The binder covers a patch of helix, strand and loop on a DUF1508 domain-containing protein from Solimonas, where aromatic side chains lie among charged and polar ones. It is an 83-residue minibinder that meets this surface with its first and third helices.

Target sequence: MAKANYFIRVIHKGREKDYFDFWRRNSTTNAAGEQLNADLVGFEVTQSGNDADDAIASVRRKHAGLQIDTQSVRVDEAA

Starting binder: SAREDKKARRELSRVLSKANRLMRAAAKAQADGDKKSAKKALDKAKELLEKAKKKYEKFEDPSVKKLLREVDSYLRAVEALRQ

Backbone model:
């Protein structure tokens, strides 16, 4: 079974509310007055896996303690 | 059809990847004080996302609908950043 590459967004520690505010609530400023952007709230990795769940599990191992936005995961169609 | 759904998923994923790169380029341009380049990148991201949304919004495939929700999320982020 051939593996595929997956794009997976990982949430920065302590930025969980900011992440969901930015990506799901269209907010660009948090309660502390910081301007939010994609790089402040999280980062995206490319992860090889047999399927999305396998790739997510691998990212969880590599970034222990960080939350993952599993709803945003998609396969890399470029290949 | 399954063939049409696969093409839609491929195109939508490509559009999301391009929009992500454009939003990152805009953030870098803003950090460099280049507001003109930042606006240009965000305008292009909006154009790509809106075009893809219109093209595929009527598809029923659950995976296509999931990608369209991400397109909407990106559009909202891009529009907020353009303010």
């Amino acid at each position: 079974m051939a593996k595929a590459n997956y794009f997976i967004r990982v949430i920065h520690k302590g930025r969980e509310k900011d992440y969901f505010d930015f990506w799901r609530r269209n907010s660009t400023t948090n309660a502390a007055g910081e301007q939010l952007n994609a790089d402040l709230v999280g980062f995206e990795v490319t992860q090889s896996g047999n399927d999305a769940d396998d790739a997510i599990a691998s990212v969880r191992r590599k970034h222990a303690g960080l939350q993952i936005d599993t709803q945003s995961v998609r396969v890399d169609e470029a290949a | 059809s399954a063939r049409e759904d696969k093409k839609a998923r491929r195109e939508l994923s490509r559009v999301l990847s391009k929009a992500n790169r454009l939003m990152r380029a805009a953030a870098k341009a803003q950090a460099d004080g280049d507001k003109k380049s930042a606006k240009k990148a965000l305008d292009k991201a909006k154009e790509l996302l809106e075009k893809a949304k219109k093209k595929y919004e009527k598809f029923e495939d659950p995976s296509v609908k999931k990608l369209l929700r991400e397109v909407d999320s990106y559009l909202r982020a891009v529009e907020a950043l353009r303010q």

All structures here, and all verdicts on whether a swap helps, harms or preserves binding, come from computation rather than measurement.

## Mutant 1: R10H

On helix 1, the binder's R10 rests against the target's E77. What happens when R10H puts a shorter, mostly neutral side chain there?

Predicted affinity holds about steady, and the starting design remains the running best. Histidine lies along the target's E77, A78 and A79 and hydrogen bonds to the E77 backbone, while the binder's S13 loses a hydrogen bond to the target's V75 backbone. Gain and loss may cancel.

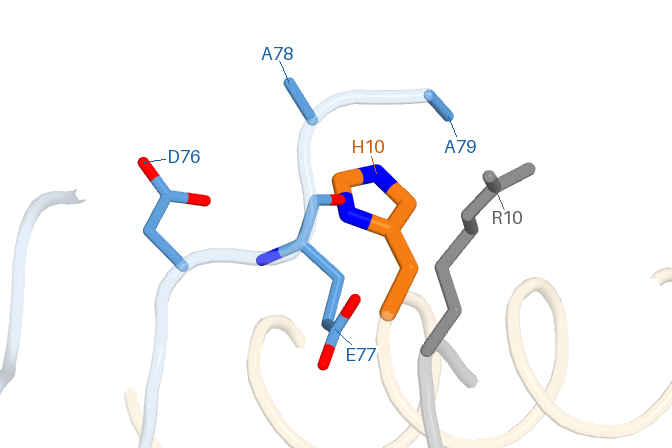
R10H, with the old side chain in gray, the new one in orange, and the target's D76, E77, A78 and A79 in blue. Throughout, dashed lines are the polar contacts of just the one model drawn; the text counts only contacts that most of the models share.

## Mutant 2: R24N

Farther along helix 1, the binder's R24 only grazes the target's D39. Does R24N make a difference?

The predicted effect is essentially neutral, so the swap is not kept. Asparagine settles against D39, and arginine probably had little to lose in this pose.

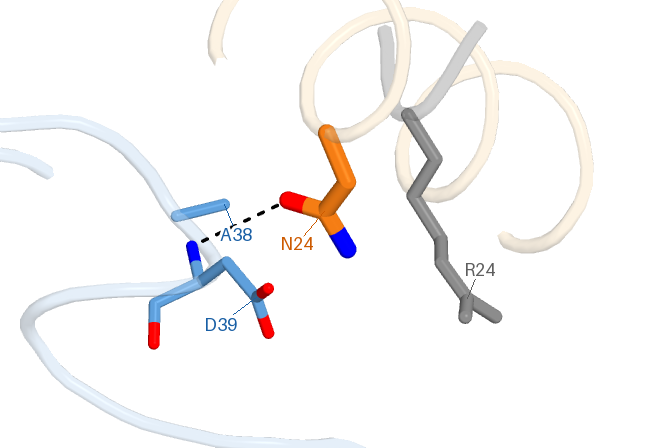
R24N beside the target's A38 and D39.

## Mutant 3: L16Y+L81V

The binder's L16, on helix 1, touches the target's R74, and its L81, on helix 3, touches the target's F22. How does L16Y+L81V fare, enlarging one and shrinking the other?

The modelled interface deteriorates sharply, leaving no reliable pose. Tyrosine may crowd R74, or valine may fall short of F22, but the two effects cannot be separated.

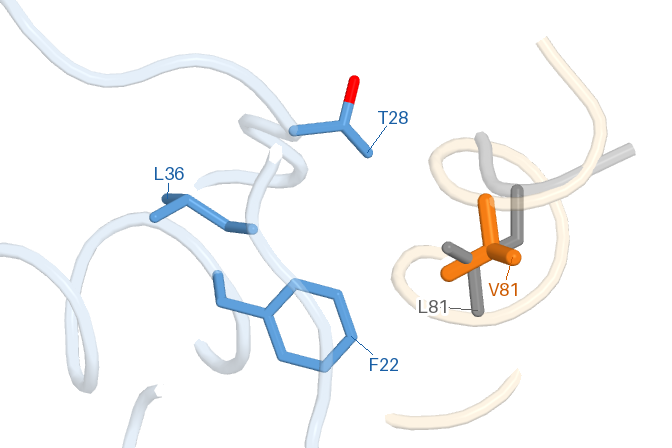
L81V laid onto the earlier design's pose, near the target's F22, T28 and L36.

## Mutant 4: S73F+R76K

On helix 3, the binder's S73 hydrogen bonds to the target's R24 and W23 backbone, while its R76 leans on the target's N26. What follows from S73F+R76K?

Predicted affinity rises greatly, making this the running best. The binder's F73 gives up serine's hydrogen bonds to lie against the target's R24, and K76 keeps the N26 contact. On helix 1, K6 and R10 gain hydrogen bonds to the backbone of the target's tail. An aromatic ring suits arginine's broad, charged end, which may explain the gain, though neither swap is tested alone.

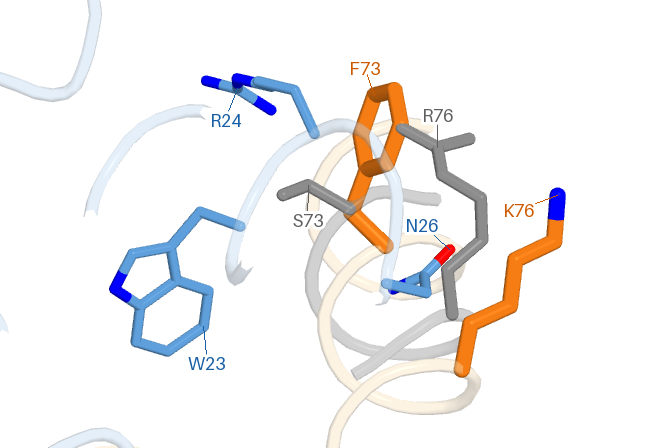
S73F+R76K with the target's W23, R24 and N26.

## Mutant 5: R10I+R24L

The binder's R10 now hydrogen bonds to the target's E77 backbone, and its R24 touches the target's A38 and F43 and forms a salt bridge with D39. What if R10I+R24L makes both hydrophobic?

The predicted effect is negative. Isoleucine still touches the target's tail, and leucine reaches A38 and D39, but neither keeps the polar bond. The salt bridge, absent when R24N was tried, may have become valuable, although the swap at position 10 could also contribute.

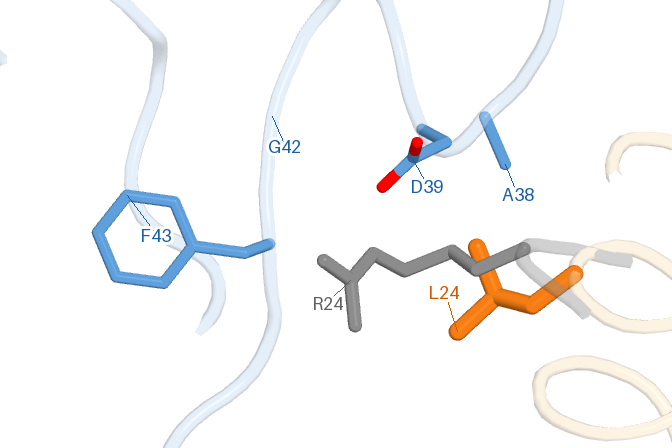
R24L with the target's A38, D39, G42 and F43.

## Mutant 6: K6R+K76E+Q83R

The binder's K6 meets the target's E77 and A78, its K76 touches the target's N26, and its terminal Q83 has no steady partner. Where does K6R+K76E+Q83R lead?

Predicted affinity falls steeply, and the binder cannot be placed with confidence. Reversing the charge at position 76 is one possible cause, but no contacts are available to test that idea.

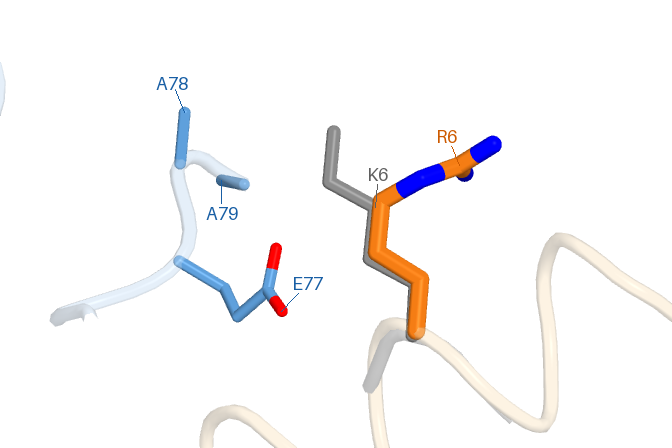
K6R laid onto the earlier design's pose, beside the target's E77, A78 and A79.

## Mutant 7: A2S+M23L+L81Q

On helix 1, the binder's A2 makes no lasting contact and its M23 touches the target's W23. The binder's L81 sits against the target's F22 and N37. How does A2S+M23L+L81Q compare?

The modelled interface improves greatly, and all three swaps join the running best. The binder's S2 stays free, L23 keeps the tryptophan contact, and Q81 retains leucine's partners while adding a hydrogen bond to the target's A38 backbone. Glutamine's ability to both pack and bond is a plausible reason, though its share is not isolated.

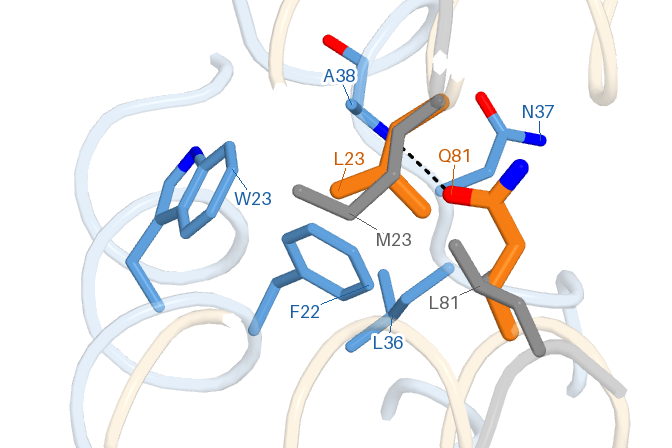
M23L+L81Q with the target's F22, W23, L36, N37 and A38.

## Mutant 8: R24Y+K28I+K66L

The binder's R24 pairs with the target's D39 and hydrogen bonds to its G42 backbone. The binder's K28 also touches D39, while K66, on helix 3, brushes the target's Q71. What does R24Y+K28I+K66L do?

Its predicted effect is strongly negative, with no dependable pose. Removing two positive charges beside an acidic residue is a likely contributor.

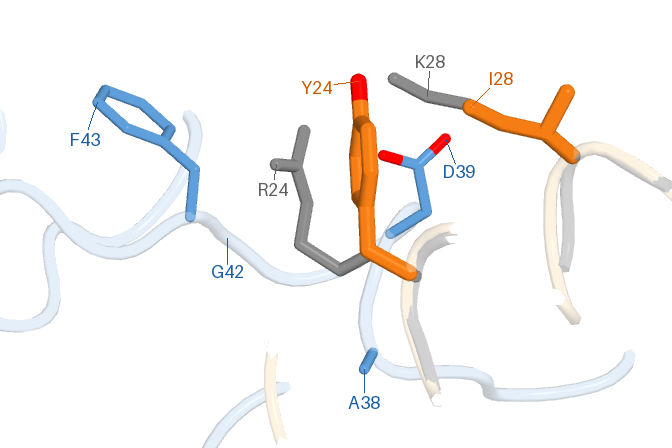
R24Y+K28I laid onto the earlier design's pose, with the target's A38, D39, G42 and F43.

## Mutant 9: K76N+A80Y+Q81D

Late in helix 3, the binder's K76 and A80 both touch the target's N26, and Q81 reaches the target's F22, N37 and A38. How does the design respond to K76N+A80Y+Q81D?

There is a large fall in predicted affinity, and no convincing complex emerges. Aspartate is shorter than glutamine and cannot donate its hydrogen bond, and tyrosine needs far more room than alanine. Either might matter, as might the lost lysine.

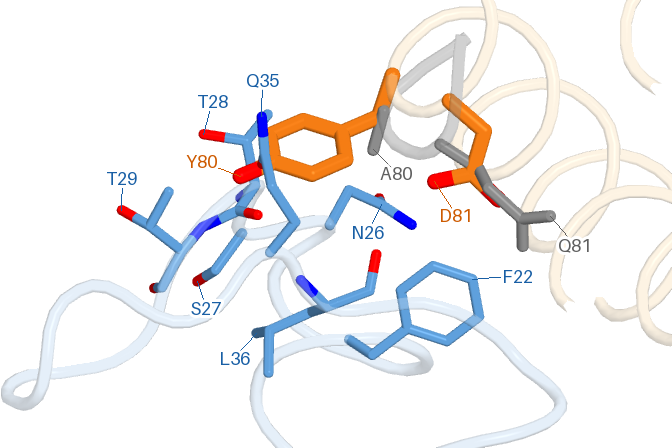
A80Y+Q81D laid onto the earlier design's pose, near the target's F22, N26, T28 and Q35.

## Mutant 10: N20K+A77K

The binder's N20, on helix 1, skims the target's R9, W23 and E44, while A77, on helix 3, nestles against the target's F22 and W23. What comes of N20K+A77K?

The modelled interface deteriorates so badly that the pose is uncertain. A long, charged side chain may fit poorly against the aromatic pair, and the other lysine may be repelled by the target's R9.

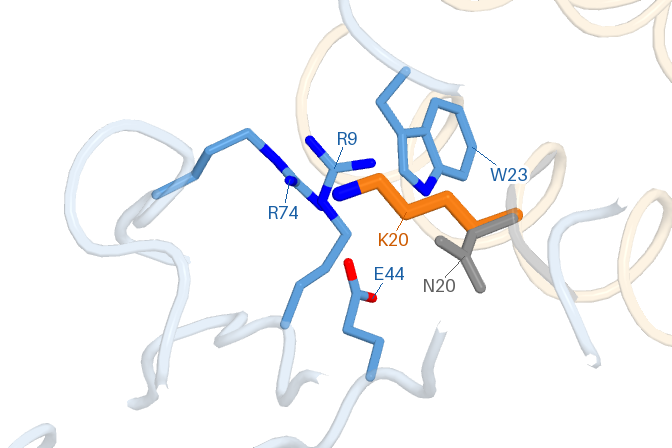
N20K laid onto the earlier design's pose, with the target's R9, W23, E44 and R74.

## Mutant 11: K6F+R24K+Q81K

The binder's K6 touches the target's E77, its R24 bonds to the target's D39 and G42, and its Q81 bonds to the target's A38. Which way does K6F+R24K+Q81K move the prediction?

Predicted affinity falls a long way, without a trustworthy pose. Lysine keeps the charge at position 24 but lacks arginine's reach and spread of hydrogen bond donors. That may matter, though the other swaps could equally be responsible.

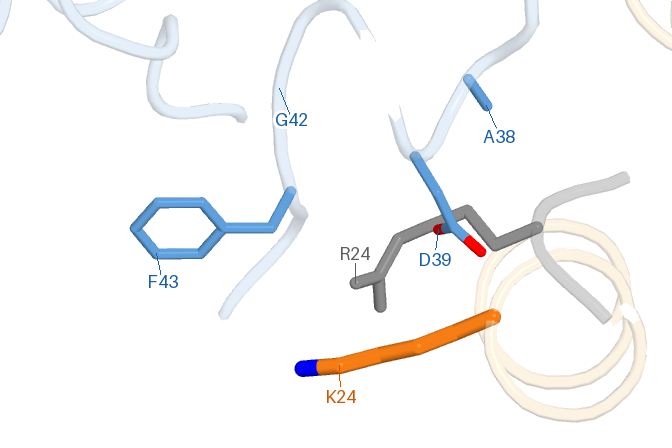
R24K with the target's A38, D39, G42 and F43.

## Mutant 12: Q30K

Toward the end of helix 1, the binder's Q30 has no steady contact with the target. What should we expect from Q30K?

The predicted effect is positive, and this mutant becomes the running best. Lysine hydrogen bonds to the target's Q35, as does the backbone of the binder's Q83. The longer side chain seems to secure this edge of the interface.

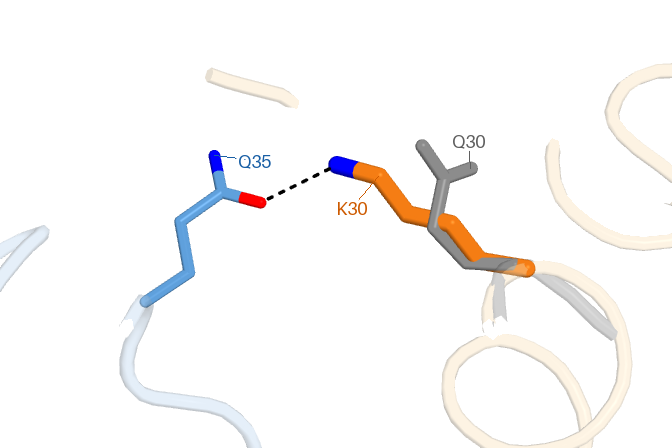
Q30K beside the target's Q35.

## Mutant 13: N20R

The binder's N20 still makes only glancing contact with the target's R9, W23 and E44. What does N20R do on its own?

The modelled interface deteriorates severely, and the binder has no assured placement. Although arginine could in principle pair with E44, its bulk and its charge near the target's R9 probably outweigh that.

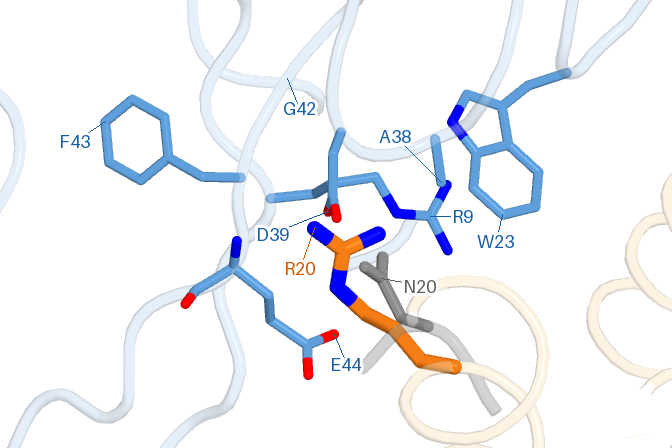
N20R amid target residues including R9, W23, D39 and E44.

## Mutant 14: R10T

By now the binder's R10 forms a salt bridge with the target's D76 and a hydrogen bond to its E77 backbone. How does R10T turn out?

Predicted affinity hardly moves, and the running best keeps arginine. Threonine scarcely reaches the target's tail, and the binder's K6 loses its hold on the target's A78. The contacts do not explain this tolerance, though bonds to an exposed chain end may be worth little.

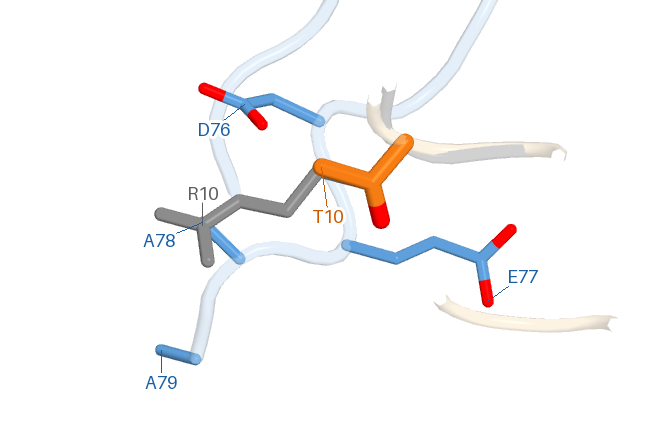
R10T with the target's D76, E77, A78 and A79.

## Mutant 15: N20H

What if N20H places a compact, mostly neutral ring where the binder's asparagine grazes the target's R9, W23 and E44?

The predicted effect is negative, though milder than with arginine. Histidine packs against all three, but the binder's R10, L23 and A80 lose their links to the target's D76, A38 and N26, respectively. Filling this space may nudge the helices away from other partners.

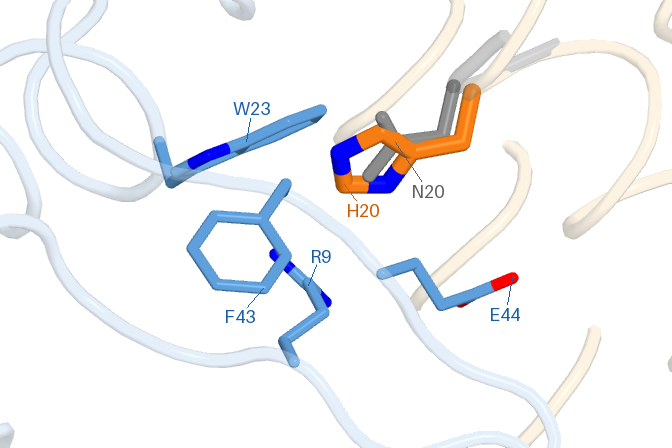
N20H with the target's R9, W23, F43 and E44.

## Mutant 16: L23W+K28R+Y74Q

The binder's L23 touches the target's W23 and A38, and its K28 touches the target's D39. On helix 3, Y74 lies against the target's W23 and hydrogen bonds to its R9. What results from L23W+K28R+Y74Q?

Predicted affinity falls sharply. The pose shifts, and none of the new side chains finds a steady partner. Enlarging one neighbor of the target's W23 while removing another's ring probably disrupts the fit around it.

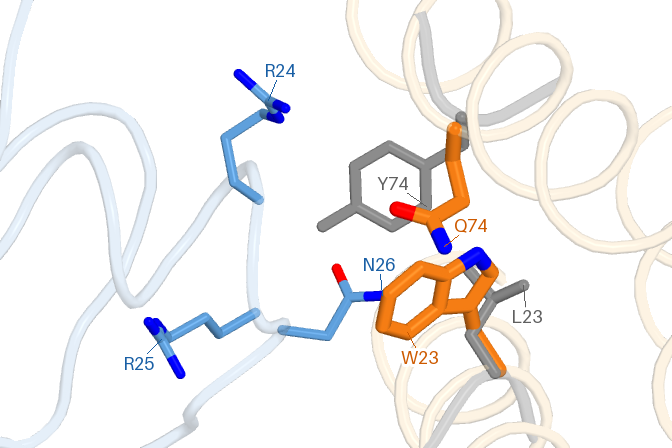
L23W+Y74Q with the old binder laid onto the new pose, near the target's R24, R25 and N26.

## What this target wants

The best design carries A2S+M23L+Q30K+S73F+R76K+L81Q, and its confidently modelled interface is much improved over the start.

Final binder: SSREDKKARRELSRVLSKANRLLRAAAKAKADGDKKSAKKALDKAKELLEKAKKKYEKFEDPSVKKLLREVDFYLKAVEAQRQ

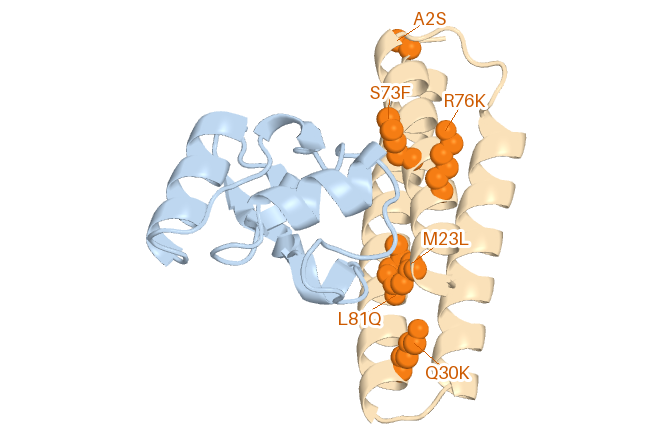
The whole final complex, with the target in pale blue, the binder in pale orange, and side chains that differ from the start as orange spheres.

The predictions favor close packing around the target's F22 and W23, supplied by a moderately sized L23, an aromatic Y74 and a small A77 on the binder. On helix 3, they also favor an aromatic ring at 73 against the target's R24, which pairs with the binder's E70, and a glutamine at 81 that both packs and hydrogen bonds. These preferences are inferred from swaps made in groups.

On helix 1, the favored pattern is arginine at 24 and lysine at 28 beside the target's D39, with lysine at 30 reaching the target's Q35, the only gain traced to a single swap. Binder position 10 tolerates histidine or threonine, whereas position 20 does best as asparagine, with every larger replacement appearing in a mutant of lower predicted affinity. The predictions also caution, less directly, against extra bulk at binder positions 16, 23, 77 and 80, acidic residues at 76 or 81, and stripping positive charge from around the target's D39.